Q: The target is proteasome assembly chaperone 3 from Candidatus Lokiarchaeota archaeon.

Target sequence: MKAIIERSKQLDKIKIHISIFTLHKSYLVLISDQETMGIGNVTLGIPPSIEGMKVSAATHQLFGVQQKILSNIIVEKISSFFNAPVLLLLFLKSISDDQEISKPLILFLNEILIDIPKNGNI

Starting nanobody sequence: QVQLQESGGGLVAAGGSLRLSCAASGNIDNNWIFGWYRQAPGKERELVASIFSGVIIDYADSVKGRFTISRDNAKNTVYLAMASLKPEDTAVYYCAAVNDLKTSLDWDEPEAYDYWGQGTQVTVSS

Structure prediction before any mutation:
Amino acid sequence: MKAIIERSKQLDKIKIHISIFTLHKSYLVLISDQETMGIGNVTLGIPPSIEGMKVSAATHQLFGVQQKILSNIIVEKISSFFNAPVLLLLFLKSISDDQEISKPLILFLNEILIDIPKNGNI
Amino acid sequence: QVQLQESGGGLVAAGGSLRLSCAASGNIDNNWIFGWYRQAPGKERELVASIFSGVIIDYADSVKGRFTISRDNAKNTVYLAMASLKPEDTAVYYCAAVNDLKTSLDWDEPEAYDYWGQGTQVTVSS
């Protein structure tokens, strides 16, 4: 399994790594501030439309209690972008409980998504 | 197409409070970014506050602790609650919006925003 995106960026004092993998009609996203990826927070995002049916976008916390709000924001954003289910693993260990990096991380994610050569969805 | 309409401006004494509203119409969802900007006479338009996804919020240093931005997703309305107002807060206040998936610009930059309201005047007397 190869990543379709592998990017890293220094955000203040923390280096963030983002990898996106294709699964069957779905995506796996790994985000970490560590050189080695761990499980961390696991969240499933469901897009607003599946198989032609209009459904509300949904997020499902599967594992972990840290960074729940940030995980939901990220997975909802990526699931909507691809219009496909997304499994997110968010493994952040160097970040304090306060999340001054939430905006920089979202901006970094925006840079990555704009660069994907495909049918970006809205 | 998106349209933004500000309301709630007016004249208020120093130390007073106002709440500005920005009603958004059109095809807008929770992924849009909203910003409040202000422009005093002879000065450049400056960021006051921004909000993404209803929860990722940024404030200008000059208003931290006095102003609060919020969004009612059901009404597609963004609010700016202003407390402890000072004469230097006197300006025309503008609501701005953008779908962030179309730009790599930081949403603190006015160039990142595609849609702007007409503005509402806030005047703080000393």

A: All structures here, and all verdicts on whether binding rises, falls or holds steady, are computed rather than measured.

Q: The first round makes the substitution p.Thr103Asp in the binder's CDR3. What happens?

A: The threonine only grazes target Ile114. With aspartate, predicted affinity decreases, so the starting design remains the reference, the best design so far. The model cannot place the variant on the target with confidence. A negative charge may be unwelcome beside a nonpolar side chain, but there are no reliable contacts to confirm that.

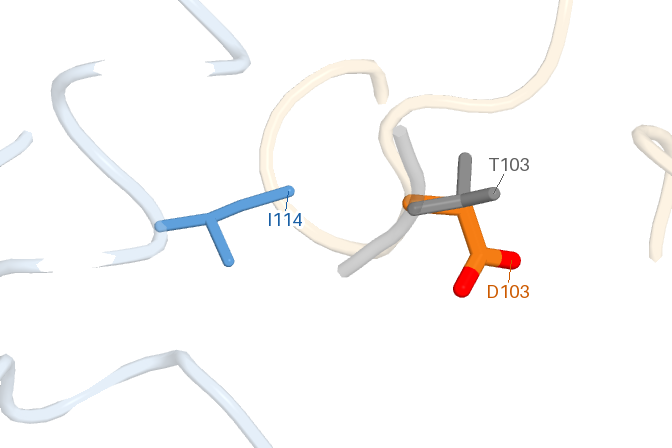
Binder substitution p.Thr103Asp is shown with the old side chain in gray, the new one in orange and target Ile114 in blue. Here and below, any dashes link polar atoms that lie close in one sampled model; some don't hold up in repeat predictions, and the text doesn't count them.

Q: What about p.Leu105Asn, in the same loop?

A: Binder Leu105 makes only glancing contact with target Leu107. The variant comes out about level in the prediction, and the reference keeps leucine. Asparagine brushes the same residue just as lightly, which suggests that neither side chain contributes much here.

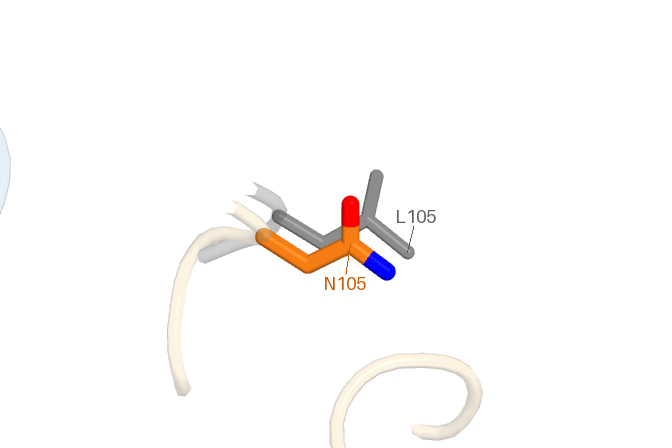
Binder substitution p.Leu105Asn is shown with no target residue near enough to be drawn.

Q: How does p.Asp106Asn fare?

A: Asp106, in the binder's CDR3, forms a salt bridge with target Lys103. Predicted affinity increases, and the variant becomes the reference. The asparagine rests against target Leu107 instead. Elsewhere, binder Asp100 gains a backbone hydrogen bond to target Lys77 and loses its hydrogen bond to target Asn110. Binder Asp58 and Asp108 already pair with target Lys103, so a third acid may be surplus, and a neutral amide of similar shape may sit more comfortably beside a leucine.

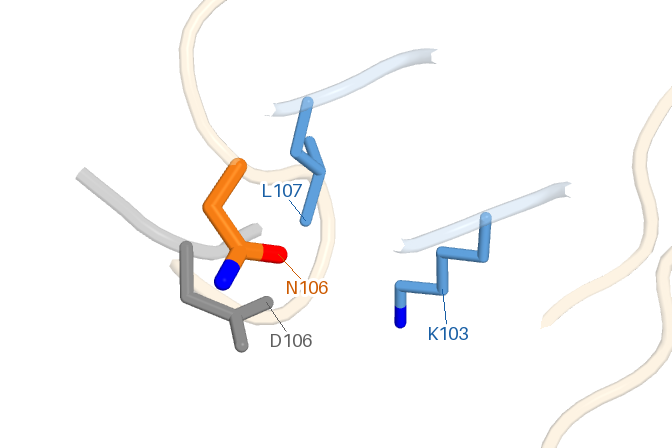
Binder substitution p.Asp106Asn is shown with target Lys103 and Leu107.

Q: And p.Ser104Leu on that reference?

A: Ser104, also in the binder's CDR3, lies just within reach of target Lys77 and Asn110. By the model, the leucine variant is far less likely to bind, and it is set aside. No dependable bound arrangement emerges. Perhaps the loop, as it sits in this design, has no room for the larger side chain.

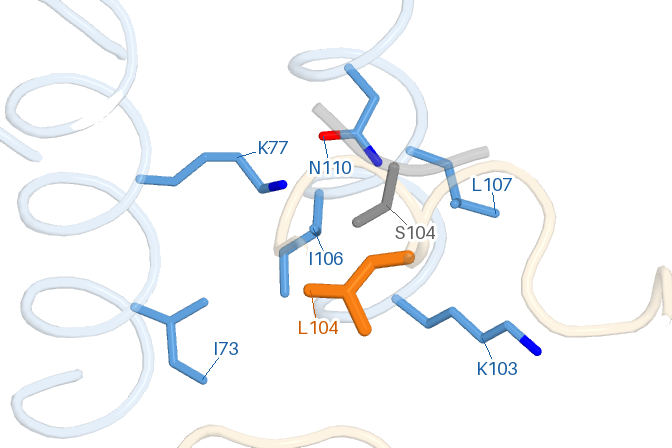
Binder substitution p.Ser104Leu is overlaid on the earlier design's pose, with target residues including Lys77, Leu107 and Asn110.

Q: What does p.Asn106Gly do?

A: It removes the binder side chain that leans on target Leu107. The variant comes out behind in the prediction, so asparagine stays. Its placement on the target is uncertain, but glycine offers no side chain for packing and makes a backbone more flexible, and either could account for the loss.

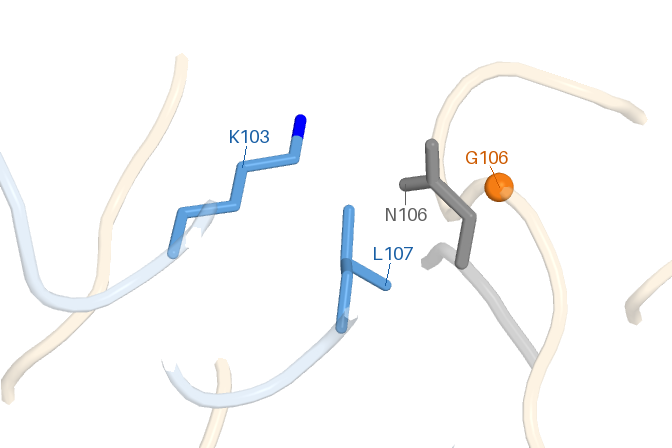
Binder substitution p.Asn106Gly is shown beside target Lys103 and Leu107.

Q: In CDR1, what comes of p.Asn31Tyr?

A: Binder Asn31 hydrogen-bonds to target Glu76. Predicted affinity decreases with tyrosine, and the reference stands. The model gives no trustworthy complex. Tyrosine can also donate a hydrogen bond, but its hydroxyl lies much farther from the backbone, so it probably cannot stand in for the short amide.

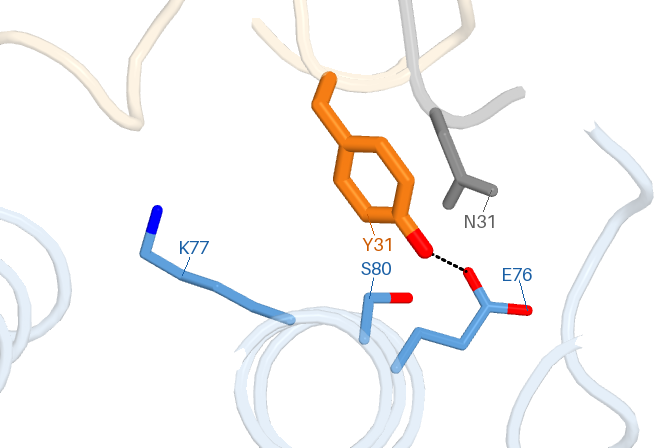
Binder substitution p.Asn31Tyr is shown with target Glu76, Lys77 and Ser80.

Q: Back in CDR3, how does p.Trp107Met turn out?

A: Binder Trp107 lies across Lys103, Ile106 and Leu107 on a target helix. The methionine variant falls far behind in the prediction and is dropped. It has no well-defined position on the target. Methionine is hydrophobic too, so the likely need is for the broad, rigid surface of the indole ring, which can span neighboring helical turns.

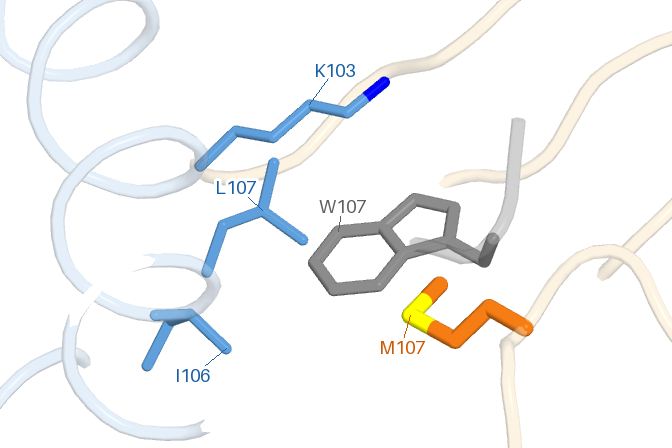
Binder substitution p.Trp107Met is shown against target Lys103, Ile106 and Leu107.

Q: What happens with p.Asn106Leu?

A: Binder Asn106 is still packed against target Leu107. Predicted affinity decreases sharply, and asparagine is retained. There is no reliable structure to explain why. Pairing two leucines might look attractive, but asparagine outperforms aspartate, glycine and leucine here, which suggests that a compact, neutral, polar side chain helps shape the loop.

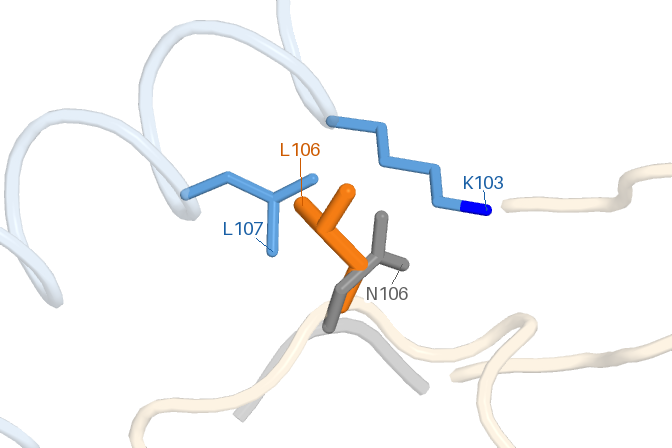
Binder substitution p.Asn106Leu is overlaid on the earlier design's pose, near target Lys103 and Leu107.

Q: And the round with p.Thr103Ser?

A: In the current reference, binder Thr103 has no consistent contact with the target. The serine variant is less likely to bind, by the model, so threonine stays. Serine merely skims target Asn110, and the contacts do not explain the result. Since aspartate also loses here, threonine's branched side chain may help steady CDR3.

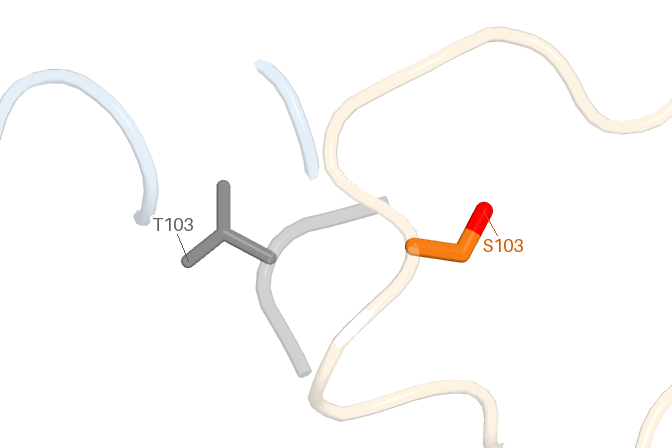
Binder substitution p.Thr103Ser is shown with the old binder overlaid on the new pose and no target residue close enough to draw.

Q: Moving to CDR2, what does p.Phe52Trp give?

A: Binder Phe52 presses against two target isoleucines, Ile73 and Ile106. Tryptophan brings a large decrease in predicted affinity and is not kept. The model finds no convincing way to seat the variant. The position remains aromatic, so the likelier problem is that the double ring is too bulky for the space.

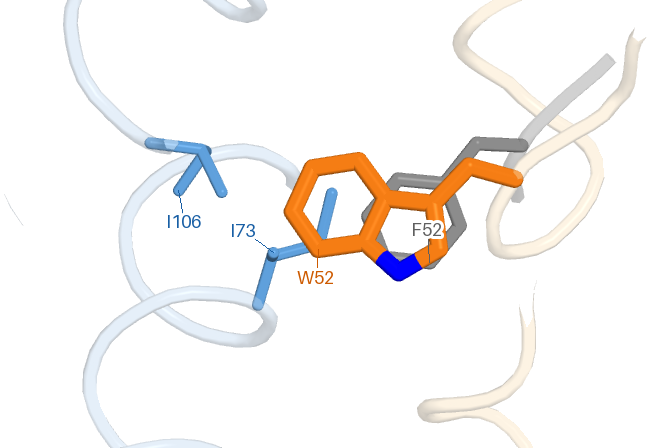
Binder substitution p.Phe52Trp is shown with target Ile73 and Ile106.

Q: What is the effect of p.Asp100Asn?

A: Asp100, in the binder's CDR3, holds target Lys77 through a salt bridge and a backbone hydrogen bond. The variant comes out ahead in the prediction and is the new reference, now carrying asparagine at both 100 and 106. The backbone bond survives, while a further hydrogen bond and packing against the lysine replace the salt bridge. Binder Ser104 also settles against target Asn110 and Ile114. An amide is less costly to bury than a charge, which may let the loop lie closer to the target.

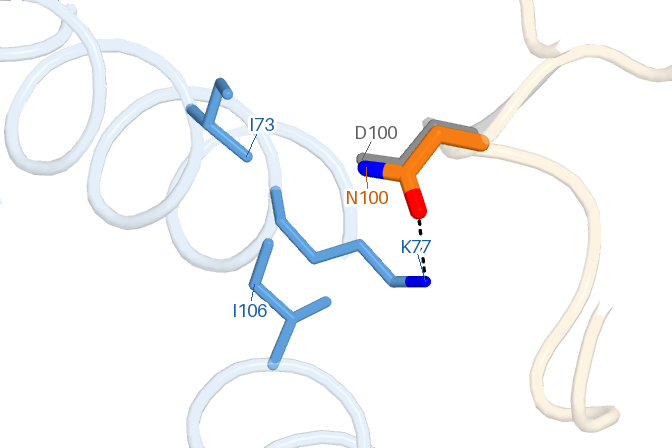
Binder substitution p.Asp100Asn is shown with target Ile73, Lys77 and Ile106.

Q: How about p.Ile56Arg?

A: Ile56, in the binder's CDR2, sits against target Ser102 and Lys103. The model rates the arginine variant much less likely to bind, leaving the reference unchanged. Its contacts cannot be read with confidence, but a long, positively charged side chain next to the target lysine would plausibly be repelled.

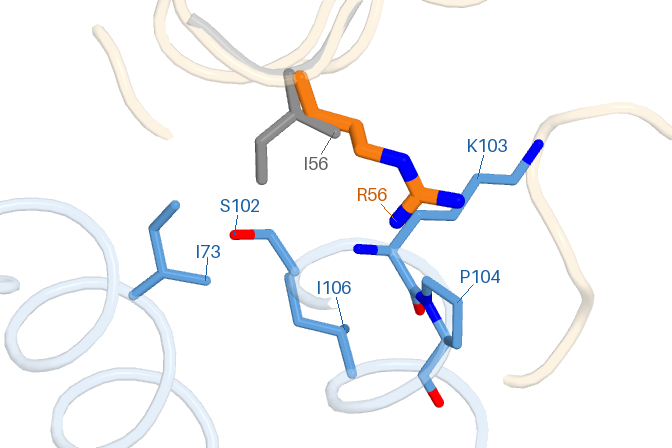
Binder substitution p.Ile56Arg is overlaid on the earlier design's pose, with target residues including Ile73, Ser102 and Lys103.

Q: And p.Ile56Leu at the same position?

A: The isoleucine starts from the same contacts, target Ser102 and Lys103. Predicted affinity is essentially unchanged, and the reference keeps isoleucine. Leucine touches target Gln99 and Ser102, while binder Phe52 loses its contact with target Ile106. A nonpolar side chain of equal size seems to rearrange the packing with no net benefit.

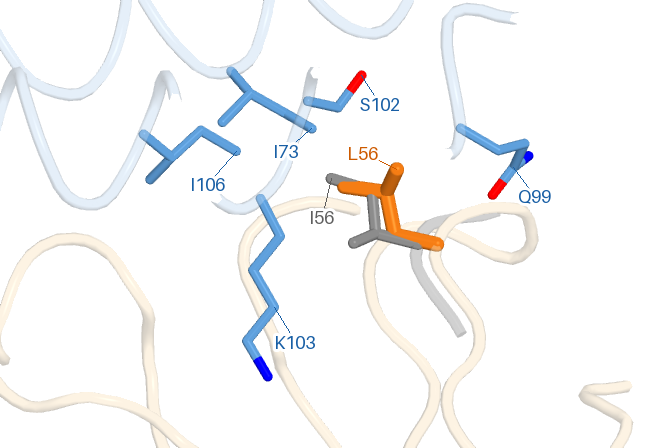
Binder substitution p.Ile56Leu is shown with target Ile73, Gln99, Ser102, Lys103 and Ile106.

Q: What does p.Ser104Leu do on the current reference?

A: Binder Ser104 now rests on target Asn110 and Ile114. This time predicted affinity increases, and the variant becomes the reference. Leucine keeps both contacts and also reaches target Phe81 and Leu113, covering a largely hydrophobic patch. Binder Asp58 gains packing against target Lys103 as well.

The only sequence difference from the earlier round, where this substitution falls far behind, is p.Asp100Asn. That change apparently positions the loop so that leucine points into the patch. A verdict on a substitution can therefore depend on a single nearby residue.

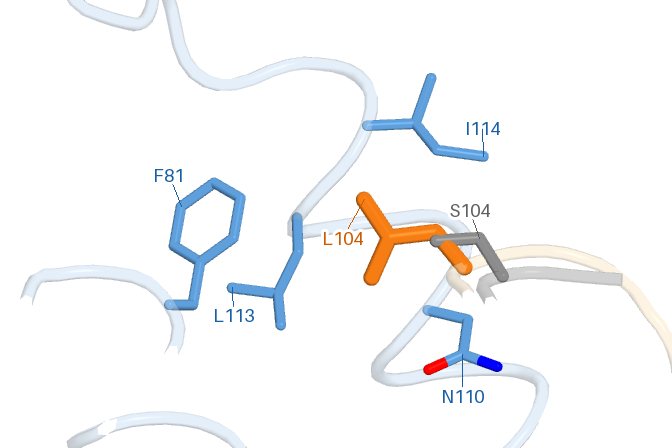
Binder substitution p.Ser104Leu is shown with target Phe81, Asn110, Leu113 and Ile114.

Q: What follows from p.Asp108Trp?

A: Asp108, in the binder's CDR3, makes a salt bridge with target Lys103. The variant comes out far behind in the prediction, so aspartate remains. No credible complex is modelled. Tryptophan both removes the charge pair and adds considerable bulk, and this round cannot tell which matters more.

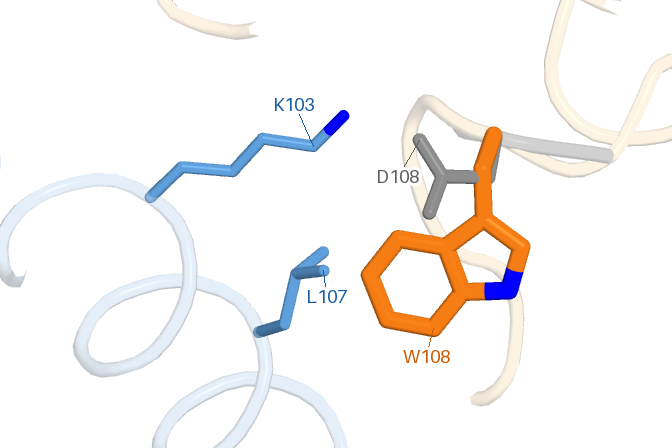
Binder substitution p.Asp108Trp is overlaid on the earlier design's pose, beside target Lys103 and Leu107.

Q: How does p.Phe52Leu compare with the reference?

A: Binder Phe52 still contacts target Ile73 and Ile106. With leucine the design is more likely to bind, by the model, and it takes over as the reference. Leucine touches only target Ile73, but binder Ser53 now joins it there, and binder Asn31 packs against target Glu76. Binder Asp29 also ends up near that glutamate, a potentially unfavorable meeting of like charges. The smaller side chain may let CDR1 and CDR2 approach more closely, which would also fit tryptophan's poor showing.

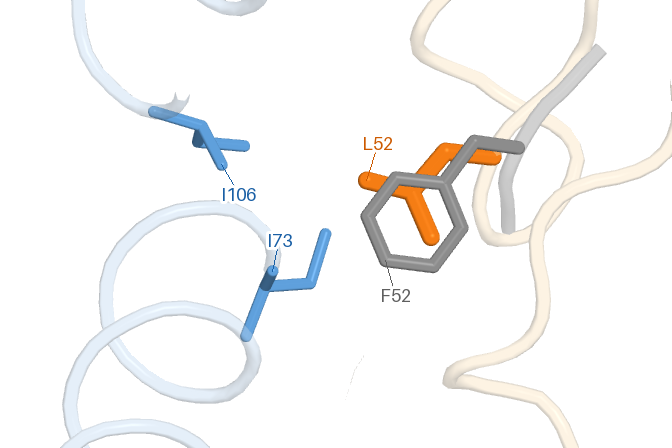
Binder substitution p.Phe52Leu is shown with target Ile73 and Ile106.

Q: What does p.Ile56Arg give in this background?

A: Binder Ile56 now touches target Ile73 along with Ser102 and Lys103. Predicted affinity again decreases steeply, and the substitution is discarded. The binding arrangement is once more unresolved. Two similar results in different backgrounds suggest that arginine's charge or length is poorly matched to this spot.

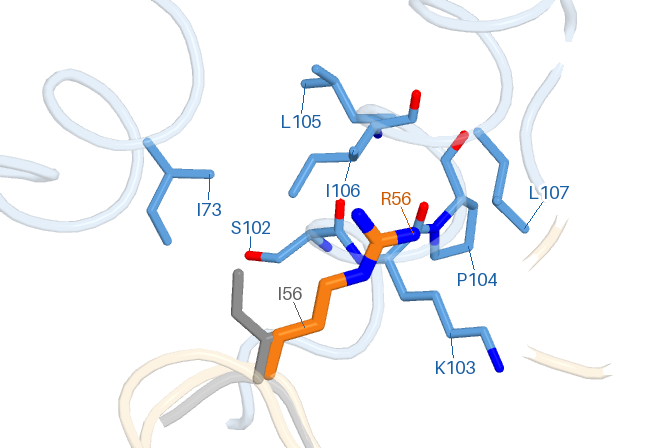
Binder substitution p.Ile56Arg is overlaid on the earlier design's pose, with target Ile73 and Ser102 through Leu107.

Q: And p.Ile56Met?

A: It replaces the same isoleucine, lying against target Ile73, Ser102 and Lys103. Methionine comes out behind in the prediction, and the reference holds. It keeps target Ile73 and Ser102 and reaches Leu70 and Ile106, but gives up Lys103, while binder Asn31 loses its packing against target Glu76. A longer reach need not help: the flexible chain may cost more to hold still than isoleucine or leucine, and may nudge CDR1 away.

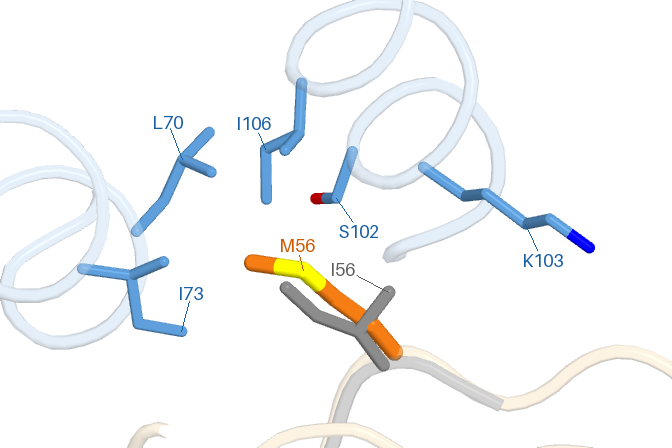
Binder substitution p.Ile56Met is shown with target Leu70, Ile73, Ser102, Lys103 and Ile106.

Q: Which design is best overall?

A: It is the one carrying p.Phe52Leu, p.Asp100Asn, p.Ser104Leu and p.Asp106Asn. It comes out far ahead of the starting nanobody in the prediction, and its interface is modelled with confidence.

Its sequence is: QVQLQESGGGLVAAGGSLRLSCAASGNIDNNWIFGWYRQAPGKERELVASILSGVIIDYADSVKGRFTISRDNAKNTVYLAMASLKPEDTAVYYCAAVNNLKTLLNWDEPEAYDYWGQGTQVTVSS

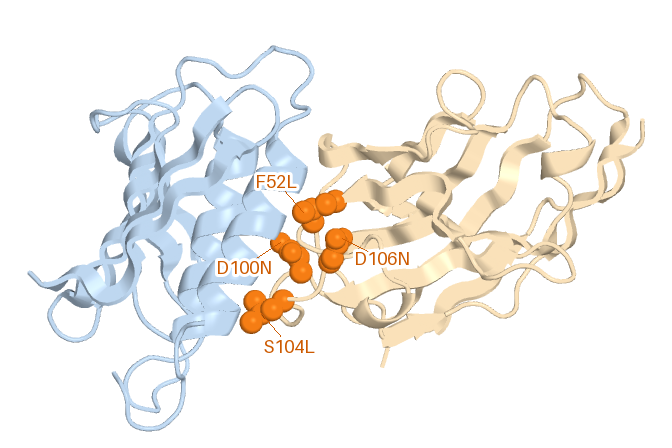
The whole final complex is shown with the target in pale blue, the binder in pale orange and the side chains that differ from the start as orange spheres.

Q: What does this target want from a binder?

A: The predictions favor well-sized nonpolar side chains laid against its helices. In CDR3, that means Trp107 across target Lys103, Ile106 and Leu107, and Leu104 on the patch formed by target Phe81, Leu113 and Ile114, with that leucine favored only once binder Asn100 is in place. In CDR2, medium-sized branched residues do best: leucine at 52 against target Ile73, and isoleucine or leucine at 56.

Around that core, the favored design places neutral asparagines at binder positions 31, 100 and 106, facing target Glu76, Lys77 and Leu107 respectively. It keeps binder Asp58 and Asp108 as partners for target Lys103. Backbone hydrogen bonds also tie binder Thr103 to target Lys77 and binder Leu105 to target Asn110.

On the binder, the predictions disfavor tryptophan at 52 or 108, tyrosine at 31, arginine or methionine at 56, aspartate or serine at 103, glycine or leucine at 106, and methionine at 107. They also caution against assuming that every salt bridge is worth keeping, since at binder positions 100 and 106 the amide comes out ahead of the acid.